The target is a bacterial carrier domain-containing protein, possibly a single domain of a larger chain. Its sequence is: MKIKLLDAIREIRPDLEFDGSVDFALHGVLDSLDIVLLVDEIEATLGIEIEVSQINPDVFSSFVTLLAYLNESSQR

The binder is an antibody Fv, numbered sequentially along each chain, and it starts as: VH: EVQLVESGGGLVQPGGSLRLSCAASGFSIGNRGMTWVRQAPGKGLEWVSVILALDVTFYADSVKGRFTISRHNSKNTLFLQMNSLRAEDTAVYYCARRPKGSKALVWGQGTTVTVSS VL: DIQMTQSPSSLSASVGDRVTITCRASQSIRRGLNWYQQKPGKAPKLLIFAASSLQTGAPSRFSGSGSGTDFTLTISSLQPEDFATYYCQQDRGKGRYTFGQGTKLEIK

Here is the predicted structure of the unmutated complex.
Amino acid sequence: MKIKLLDAIREIRPDLEFDGSVDFALHGVLDSLDIVLLVDEIEATLGIEIEVSQINPDVFSSFVTLLAYLNESSQR
Amino acid sequence: EVQLVESGGGLVQPGGSLRLSCAASGFSIGNRGMTWVRQAPGKGLEWVSVILALDVTFYADSVKGRFTISRHNSKNTLFLQMNSLRAEDTAVYYCARRPKGSKALVWGQGTTVTVSS
Amino acid sequence: DIQMTQSPSSLSASVGDRVTITCRASQSIRRGLNWYQQKPGKAPKLLIFAASSLQTGAPSRFSGSGSGTDFTLTISSLQPEDFATYYCQQDRGKGRYTFGQGTKLEIK
């Protein structure tokens, strides 16, 4: 999941440099259009549909918060 | 089984309006990316419009300001409202979706729009 | 928008021939290129996605290659059912997907 999510973020924002930190912030780094495009990329490449209610600042706060949500959603 | 069925095509005069429907079954259109593509007689494929998450939309320059893509989730249906139609809008209109885990398109059968005096 | 240019516009070939069709993007699309086959009166059918991945159910004689701006579709040994029009499509334009103009493959 981690590598696939990293690849998805890189598809949307190839200019971003990740140091591999789980604390990597997404809030203030991705704008609202970036988040919409990332939601679409996640569905297309990871096969996970994010509910509208989960497109929010808590889930999309950081790489680790988004990764945790996606891991729980795929197991559910 | 996943199906997309377009309807609402027909003959219309220039300047007129038409609304196309695309009924989805076997999946929820919900927050998914959905697309309209058209093909004029004897011509190639032309992307028309897309609707993404949170109903974010994009349009080809040739239709921007005249066409509106939308969806009605309780009816599981995608729409294309076409206003101020021109002869060059004459085409077969396909709706399409991306299968889970793919960015490629899976297509409906198409509905024909003819804009003629 | 990202412009997609296919070459050739049309091609005549015989059964058994090796055929190549090229597609060029006006800017890098990395590996975000798909190939479709369309027969008259039918909707397009996906053959290749992500530049080189064969779609489930597509014949193994079809292959794709390339990345960046230059891409190739190859049919290793042409069959009678392969006479059709082929389209490339980029899927990197942030929802603004565009197609090449098409390549019509005809029987010689």
């Amino acid at each position: 999941m981690k590598i696939k999510l990293l690849d998805a973020i890189r598809e949307i924002r190839p200019d971003l440099e990740f140091d591999g930190s789980v604390d990597f912030a997404l809030h203030g780094v991705l704008d609202s259009l970036d988040i919409v495009l990332l939601v679409d990329e996640i569905e297309a490449t990871l096969g996970i549909e994010i509910e509208v209610s989960q497109i929010n600042p808590d889930v999309f706060s950081s790489f680790v918060t988004l990764l945790a949500y996606l891991n729980e959603s795929s197991q559910r | 089984e996943v199906q997309l069925v377009e309807s609402g095509g027909g003959l219309v005069q220039p300047g007129g309006s038409l609304r196309l429907s695309c009924a989805a079954s076997g999946f929820s259109i919900g927050n998914r990316g959905m697309t309209w593509v058209r093909q004029a007689p004897g011509k190639g494929l032309e992307w028309v419009s897309v609707i993404l998450a949170l109903d974010v939309t994009f349009y080809a320059d040739s239709v921007k300001g005249r066409f509106t893509i939308s969806r009605h989730n309780s009816k599981n249906t995608l729409f294309l409202q076409m206003n101020s139609l021109r002869a060059e809008d004459t085409a077969v209109y396909y709706c399409a979706r991306r299968p889970k885990g793919s960015k490629a398109l899976v297509w409906g059968q198409g509905t024909t729009v003819t804009v003629s005096s | 928008d990202i412009q997609m240019t296919q070459s050739p516009s049309s091609l005549s070939a015989s059964v058994g021939d090796r055929v190549t069709i090229t597609c060029r993007a006006s800017q890098s699309i990395r590996r975000g290129l798909n190939w479709y086959q369309q027969k008259p009166g039918k909707a397009p059918k996906l053959l290749i996605f992500a530049a080189s991945s064969l779609q489930t159910g597509a014949p193994s004689r079809f292959s794709g290659s390339g990345s960046g701006t230059d891409f190739t579709l190859t049919i290793s040994s042409l069959q009678p059912e392969d006479f059709a029009t082929y389209y490339c499509q980029q899927d990197r334009g942030k929802g603004r997907y565009t197609f090449g103009q098409g390549t019509k493959l005809e029987i010689k």

The site is a largely helical surface where acidic target residues, including Glu11, Asp40, Glu43 and Glu49, lie beside hydrophobic ones such as Val36, Leu37, Val39, Val52 and Ile55. All structures and outcomes here come from computation, and none has been measured in an experiment.

Q: In the starting design, heavy-chain Arg32 forms salt bridges with target Glu43 and Glu49, heavy-chain Leu52 rests on target Val36 and Asp40, and light-chain Arg30 pairs with target Glu11. What does heavy-chain Arg32→Ser/Leu52→Asn with light-chain Arg30→Trp do?

A: The design scores far below the start, with no reliable placement on the target. Losing positive charges and a hydrophobic contact together probably removes too much, though no single edit can be blamed.

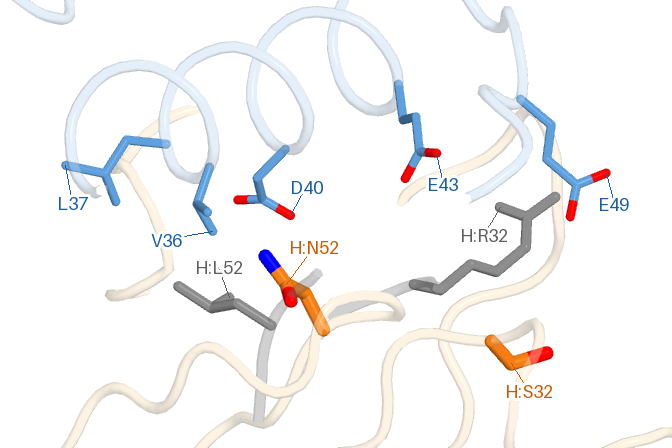
Heavy-chain Leu52→Asn/Arg32→Ser near target Val36, Asp40, Glu43 and Glu49, with old side chains gray, new ones orange and target residues blue. Each close-up shows one of several predicted models, with close polar atoms joined by dashes; some don't hold up in repeat predictions, and the text doesn't count them.

Q: Heavy-chain Ala53 sits against target Val39, while heavy-chain Arg32 holds target Glu43 and Glu49. How does heavy-chain Arg32→Ala/Ala53→Trp fare?

A: Predicted binding is reduced, and the docking is uncertain. Alanine cannot form salt bridges, and tryptophan may be too large for the space beside target Val39.

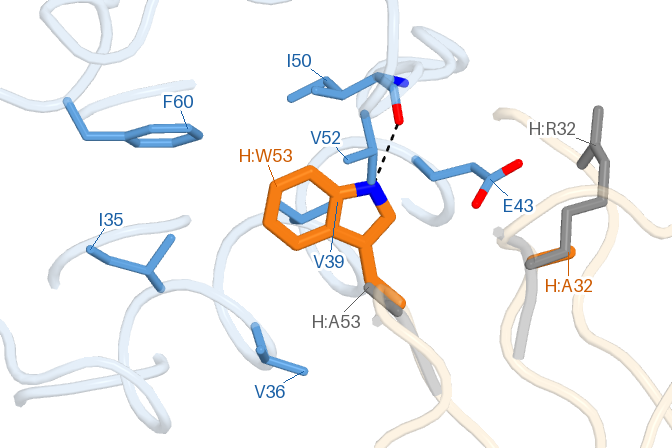
Heavy-chain Ala53→Trp/Arg32→Ala with target Val36, Val39, Glu43 and Val52.

Q: What about heavy-chain Arg32→Trp/Leu52→Val, replacing the same arginine and the leucine on target Val36 and Asp40?

A: This scores far below the start, again without a trustworthy model of the complex. Aromatic bulk is probably a poor substitute for charge among glutamates, and valine has less reach than leucine.

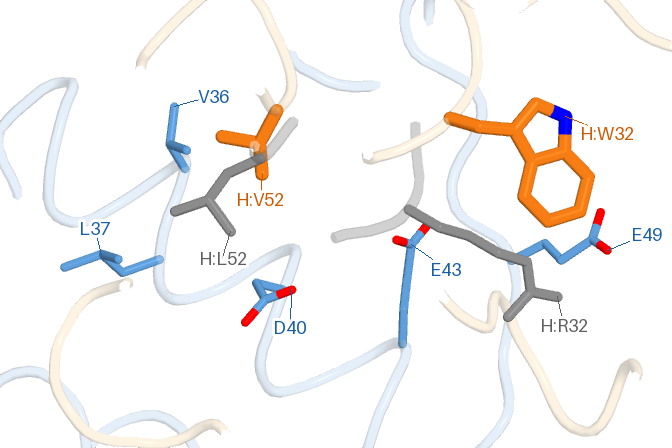
Heavy-chain Arg32→Trp/Leu52→Val with target Val36, Asp40, Glu43 and Glu49.

Q: Heavy-chain Gly30 only grazes target Glu49, and heavy-chain Gly101 is just within reach of target Gly47. What follows from heavy-chain Gly30→His/Gly101→Ile?

A: Predicted binding is essentially unchanged, so the start remains the best design so far. The histidine meets target Val52, while the isoleucine lies against target Thr45 and makes a backbone hydrogen bond with target Ala44. Light-chain Lys94 gains a hydrogen bond to the backbone of target Ile12, but heavy-chain Ala53 leaves target Val39. Gains and losses may cancel.

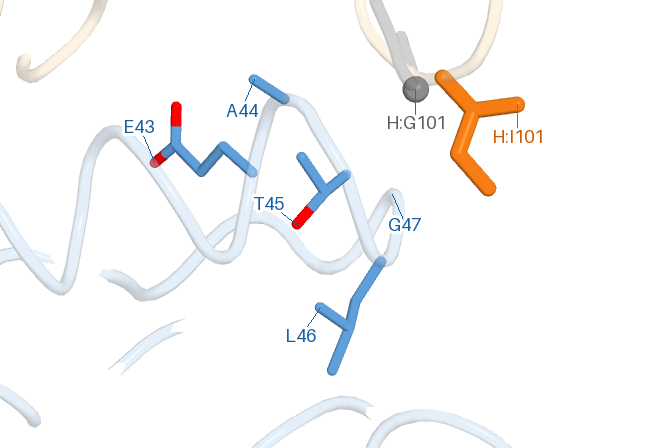
Heavy-chain Gly101→Ile beside target Ala44, Thr45 and Gly47.

Q: Heavy-chain Arg98 forms a salt bridge with target Asp40, and heavy-chain Gly101 skims target Gly47. What is the effect of heavy-chain Arg98→Asn/Gly101→Lys?

A: The design scores about level with the start and is not kept. The asparagine hardly reaches target Asp40, while the lysine rests on target Gly47 and bonds backbone to backbone with target Glu43 and Ala44. Either the salt bridge is dispensable here or the lysine makes up for it.

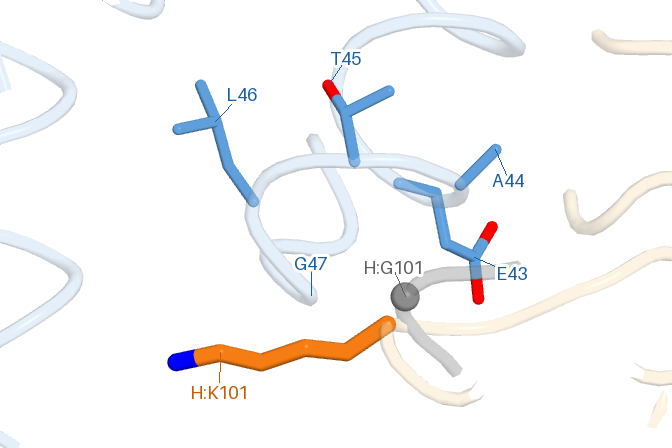
Heavy-chain Gly101→Lys beside target Glu43, Ala44 and Gly47.

Q: Heavy-chain Gly33 has only faint contact with target Asp40 and Glu43, as do heavy-chain Gly101 with target Gly47 and heavy-chain Ser102 with target Ala44. How does heavy-chain Gly33→Arg/Gly101→Asn/Ser102→Val compare?

A: Predicted binding is improved, and this becomes the best design so far. The arginine forms a salt bridge with target Asp40, whose backbone also gains a hydrogen bond from heavy-chain Arg98. The asparagine and valine both make backbone hydrogen bonds with target Ala44, and the asparagine also bonds to the backbone of target Gly47. The added charge is a plausible cause, although this design cannot separate the edits.

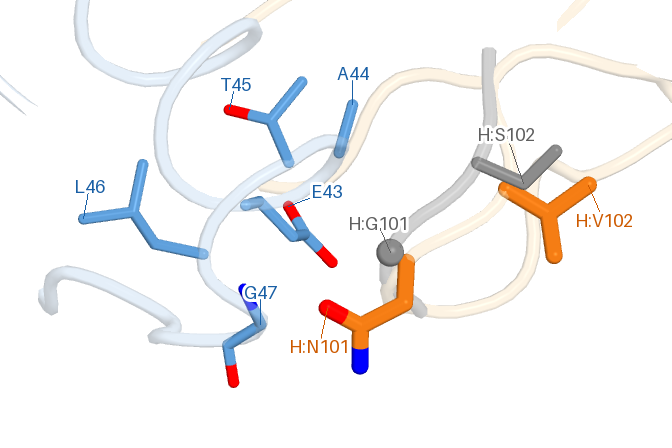
Heavy-chain Gly101→Asn/Ser102→Val beside target Glu43, Ala44 and Gly47.

Q: Heavy-chain Asn31 now bonds to the backbone of target Ile50 and touches target Val52. Heavy-chain Leu54 covers target Val36 and Ile55, and heavy-chain Asn101 bonds to target Ala44 and Gly47. What does heavy-chain Asn31→Val/Leu54→Val/Asn101→Val bring?

A: It scores far below the best design so far. Contacts with target Val52 and Ala44 survive, but the hydrogen bonds to target Ile50 and Gly47 disappear, and heavy-chain Val54 merely brushes target Val36. Valine has no polar side chain and is probably too short to replace the leucine.

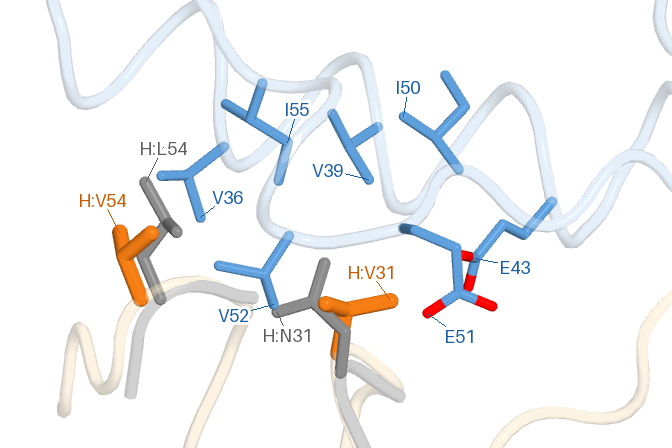
Heavy-chain Asn31→Val/Leu54→Val with target Val36, Ile50, Val52 and Ile55.

Q: Heavy-chain Lys100 lies along target Gly47 and Glu49, near the salt bridges of heavy-chain Arg32 with target Glu43 and Glu49. What happens with heavy-chain Arg32→Ser/Lys100→His?

A: Predicted binding is reduced. The histidine hydrogen bonds to target Glu49, but the serine finds no lasting partner and the antibody shifts. The light chain gains contacts with target Asp7, Asp40 and Glu41, while the heavy chain loses those with target Leu33 and Ile55, along with the hydrogen bond to target Gly47. The original positive charges may help hold the antibody in position.

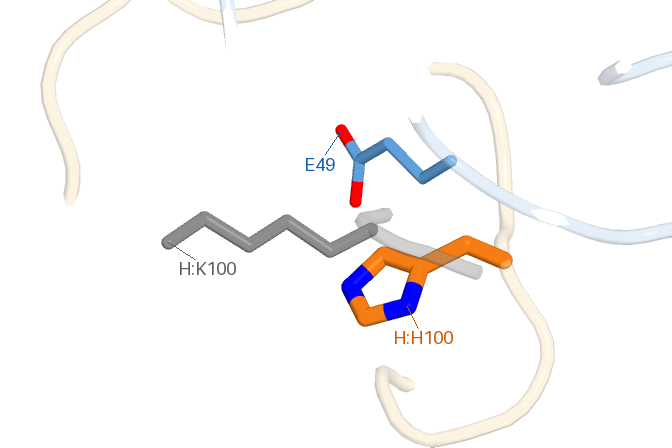
Heavy-chain Lys100→His beside target Glu49, with the old binder laid onto the new pose.

Q: Heavy-chain Lys103 pairs with target Glu41 and rests on target Ala44, and light-chain Arg92 pairs with target Glu11. Where does heavy-chain Lys103→Arg with light-chain Arg92→Pro land?

A: It scores above the best design so far and takes its place. Heavy-chain Arg103 keeps the lysine's contacts, while the proline makes no consistent contact. Light-chain Arg31 now forms salt bridges with target Glu11 and Glu41, and heavy-chain Arg32 adds one with target Glu51. The loops may settle into a better arrangement of charges, but either edit could be responsible.

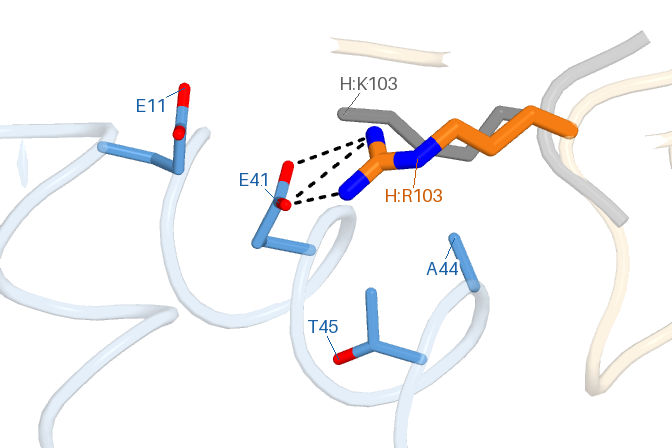
Heavy-chain Lys103→Arg with target Glu11, Glu41 and Ala44.

Q: Heavy-chain Leu54 now spans target Val36, Val52 and Ile55, while heavy-chain Phe58 just reaches target Leu33. What comes of heavy-chain Leu54→Thr/Phe58→Gly?

A: Predicted binding is greatly reduced, and no dependable pose emerges. A short, polar threonine probably covers the hydrophobic patch poorly, and removing the aromatic ring may also loosen the loop.

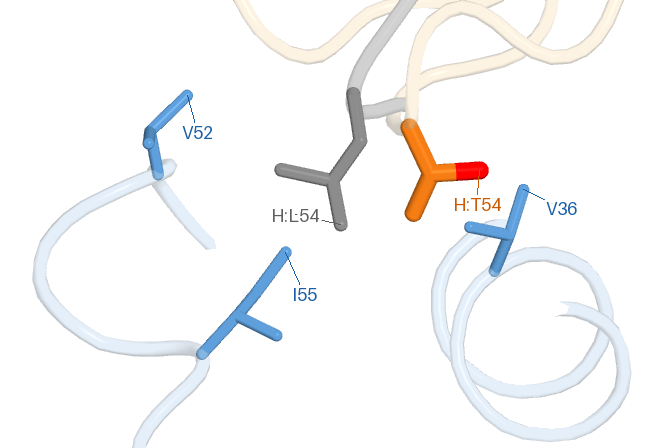
Heavy-chain Leu54→Thr with target Val36, Val52 and Ile55.

Q: Heavy-chain Arg33 pairs with target Asp40, heavy-chain Lys100 lies on target Gly47 and Glu49, and light-chain Arg30 pairs with target Glu11. What does heavy-chain Arg33→Pro/Lys100→Tyr with light-chain Arg30→Ile yield?

A: The design scores far below the best design so far. The tyrosine lies against target Glu43, Gly47 and Glu49, but the proline scarcely meets the target and the isoleucine has no stable contact. Heavy-chain Arg32 also loses its bonds to target Ile50 and Glu51. Extra packing apparently cannot repay so much lost charge.

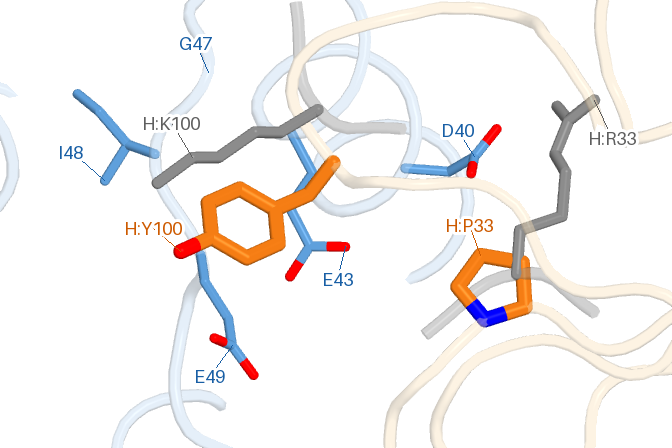
Heavy-chain Lys100→Tyr/Arg33→Pro with target Asp40, Glu43, Gly47 and Glu49.

Q: Heavy-chain Lys100 contacts target Gly47 and Glu49, heavy-chain Asn101 bonds to the backbone of target Glu43 and Gly47, and heavy-chain Arg103 contacts target Glu41 and Ala44. How does heavy-chain Lys100→His/Asn101→Trp/Arg103→Tyr perform?

A: Predicted binding is sharply reduced. The tryptophan rests on target Gly47, the histidine makes only glancing contact, and the tyrosine holds nothing steadily. Heavy-chain Asn31 loses its bond to target Ile50, and heavy-chain Leu54 leaves target Val52. These rings probably suit the acidic surface less well than the flexible, polar residues they replace.

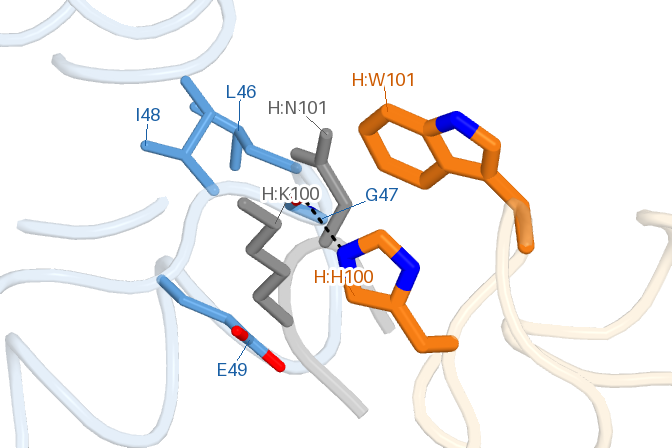
Heavy-chain Asn101→Trp/Lys100→His with target Gly47 and Glu49, the old binder laid onto the new pose.

Q: Heavy-chain Asn101 bonds to the backbone of target Glu43 and Gly47, and heavy-chain Val102 now only brushes target Ala44. What does heavy-chain Asn101→Gly/Val102→Ser, which restores the starting residues, do?

A: Predicted binding is improved, and the edits are carried forward. The glycine keeps the backbone bond with target Glu43, and the serine makes one with target Ala44. The bond to target Gly47 goes, as does that from heavy-chain Arg98 to the backbone of target Asp40, so the contacts do not readily explain the gain. The result suggests that heavy-chain Gly33→Arg was the useful edit when these positions changed together.

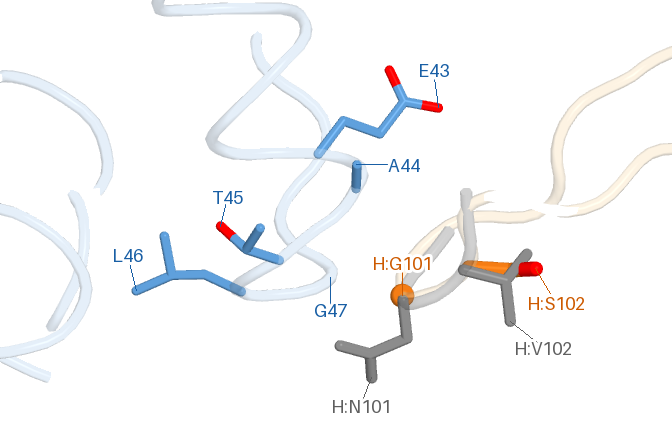
Heavy-chain Asn101→Gly/Val102→Ser beside target Glu43, Ala44 and Gly47.

Q: Heavy-chain Leu54 covers target Val36, Val52 and Ile55. Heavy-chain Arg98 pairs with target Asp40 and Glu43 and touches target Ala44, and light-chain Lys94 leans on target Leu37. What about heavy-chain Leu54→Ile/Arg98→Tyr with light-chain Lys94→Arg?

A: This scores far below the best design so far, and its placement is unreliable. Isoleucine, like valine and threonine, branches close to the backbone and may fit the patch poorly. The lost charge at heavy-chain position 98 or the light-chain edit could also contribute.

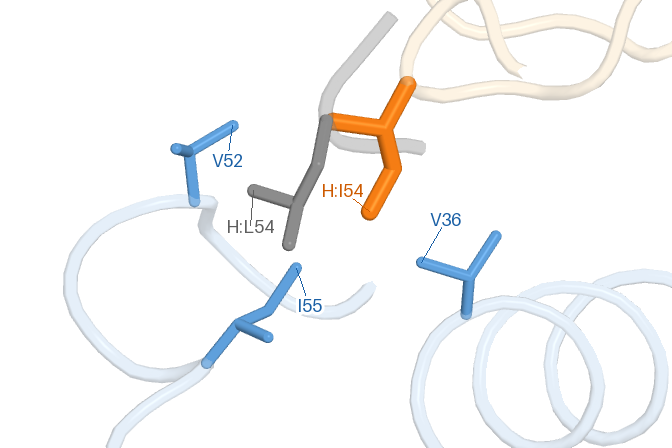
Heavy-chain Leu54→Ile with target Val36, Val52 and Ile55.

Q: Heavy-chain Leu52 touches target Val36, and heavy-chain Ala53 touches target Val39. What is the result of heavy-chain Leu52→Ile/Ala53→Pro?

A: Predicted binding is reduced. Both new residues keep those contacts and also meet target Asp40, whose backbone regains its bond from heavy-chain Arg98, but heavy-chain Arg32 loses target Glu51. Crowding an aspartate with nonpolar groups may be costly, or proline may strain the loop.

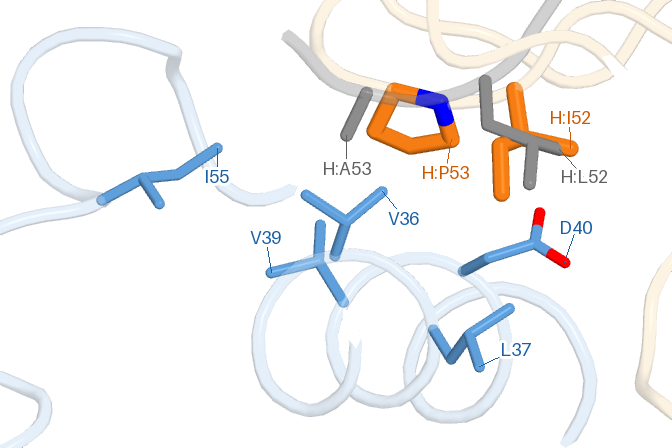
Heavy-chain Leu52→Ile/Ala53→Pro with target Val36, Val39 and Asp40.

Q: Heavy-chain Arg32 engages target Glu43, Glu49, Glu51 and the Ile50 backbone. Heavy-chain Phe58 grazes target Leu33, and heavy-chain Arg103 pairs with target Glu41. How does heavy-chain Arg32→His/Phe58→Tyr/Arg103→Pro turn out?

A: It scores far below the best design so far and cannot be placed with confidence. Histidine is shorter than arginine and mostly uncharged, and proline cannot form a salt bridge, so weaker charge pairing is the likely reason.

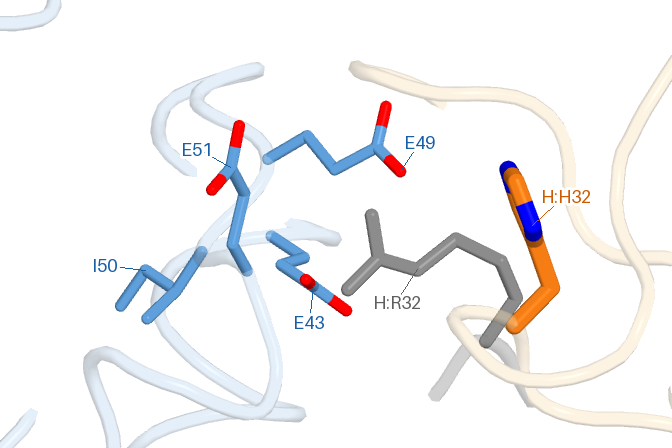
Heavy-chain Arg32→His with target Glu43, Glu49, Ile50 and Glu51.

The best design overall is the one that restores heavy-chain Gly101 and Ser102, leaving heavy-chain Gly33→Arg/Lys103→Arg and light-chain Arg92→Pro as its differences from the start. It scores far above the start, and its interface is predicted with confidence. Its sequence is: VH: EVQLVESGGGLVQPGGSLRLSCAASGFSIGNRRMTWVRQAPGKGLEWVSVILALDVTFYADSVKGRFTISRHNSKNTLFLQMNSLRAEDTAVYYCARRPKGSRALVWGQGTTVTVSS VL: DIQMTQSPSSLSASVGDRVTITCRASQSIRRGLNWYQQKPGKAPKLLIFAASSLQTGAPSRFSGSGSGTDFTLTISSLQPEDFATYYCQQDPGKGRYTFGQGTKLEIK

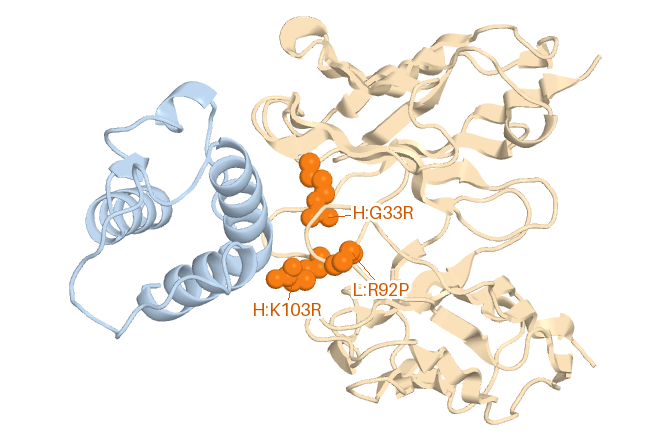
The final complex, with the target pale blue, the binder pale orange and the side chains that differ from the start as orange spheres.

Against this target, the predictions favor long, positive side chains facing the acidic residues. Heavy-chain Arg32 serves target Glu43, Glu49 and Glu51, with heavy-chain Lys100 also beside Glu49. Heavy-chain Arg33 and Arg98 meet target Asp40, heavy-chain Arg103 meets target Glu41, and light-chain Arg30 and Arg31 meet target Glu11.

The hydrophobic patch favors heavy-chain Leu54 across target Val36, Val52 and Ile55, supported by heavy-chain Leu52, Val56 and the small Ala53, with light-chain Lys94 on target Leu37. Heavy-chain Asn31 offers a polar side chain to the backbone of target Ile50. Heavy-chain positions 101 and 102 bond through their backbone, and small residues suffice there.

The predictions argue against trading the heavy-chain charges for rings or short neutral side chains, and against valine, isoleucine or threonine in place of heavy-chain Leu52 or Leu54 wherever these were tried. Every design that replaces heavy-chain Arg32, Leu52 or Leu54 scores lower, although each carries other edits too, so the case for any one position remains an inference.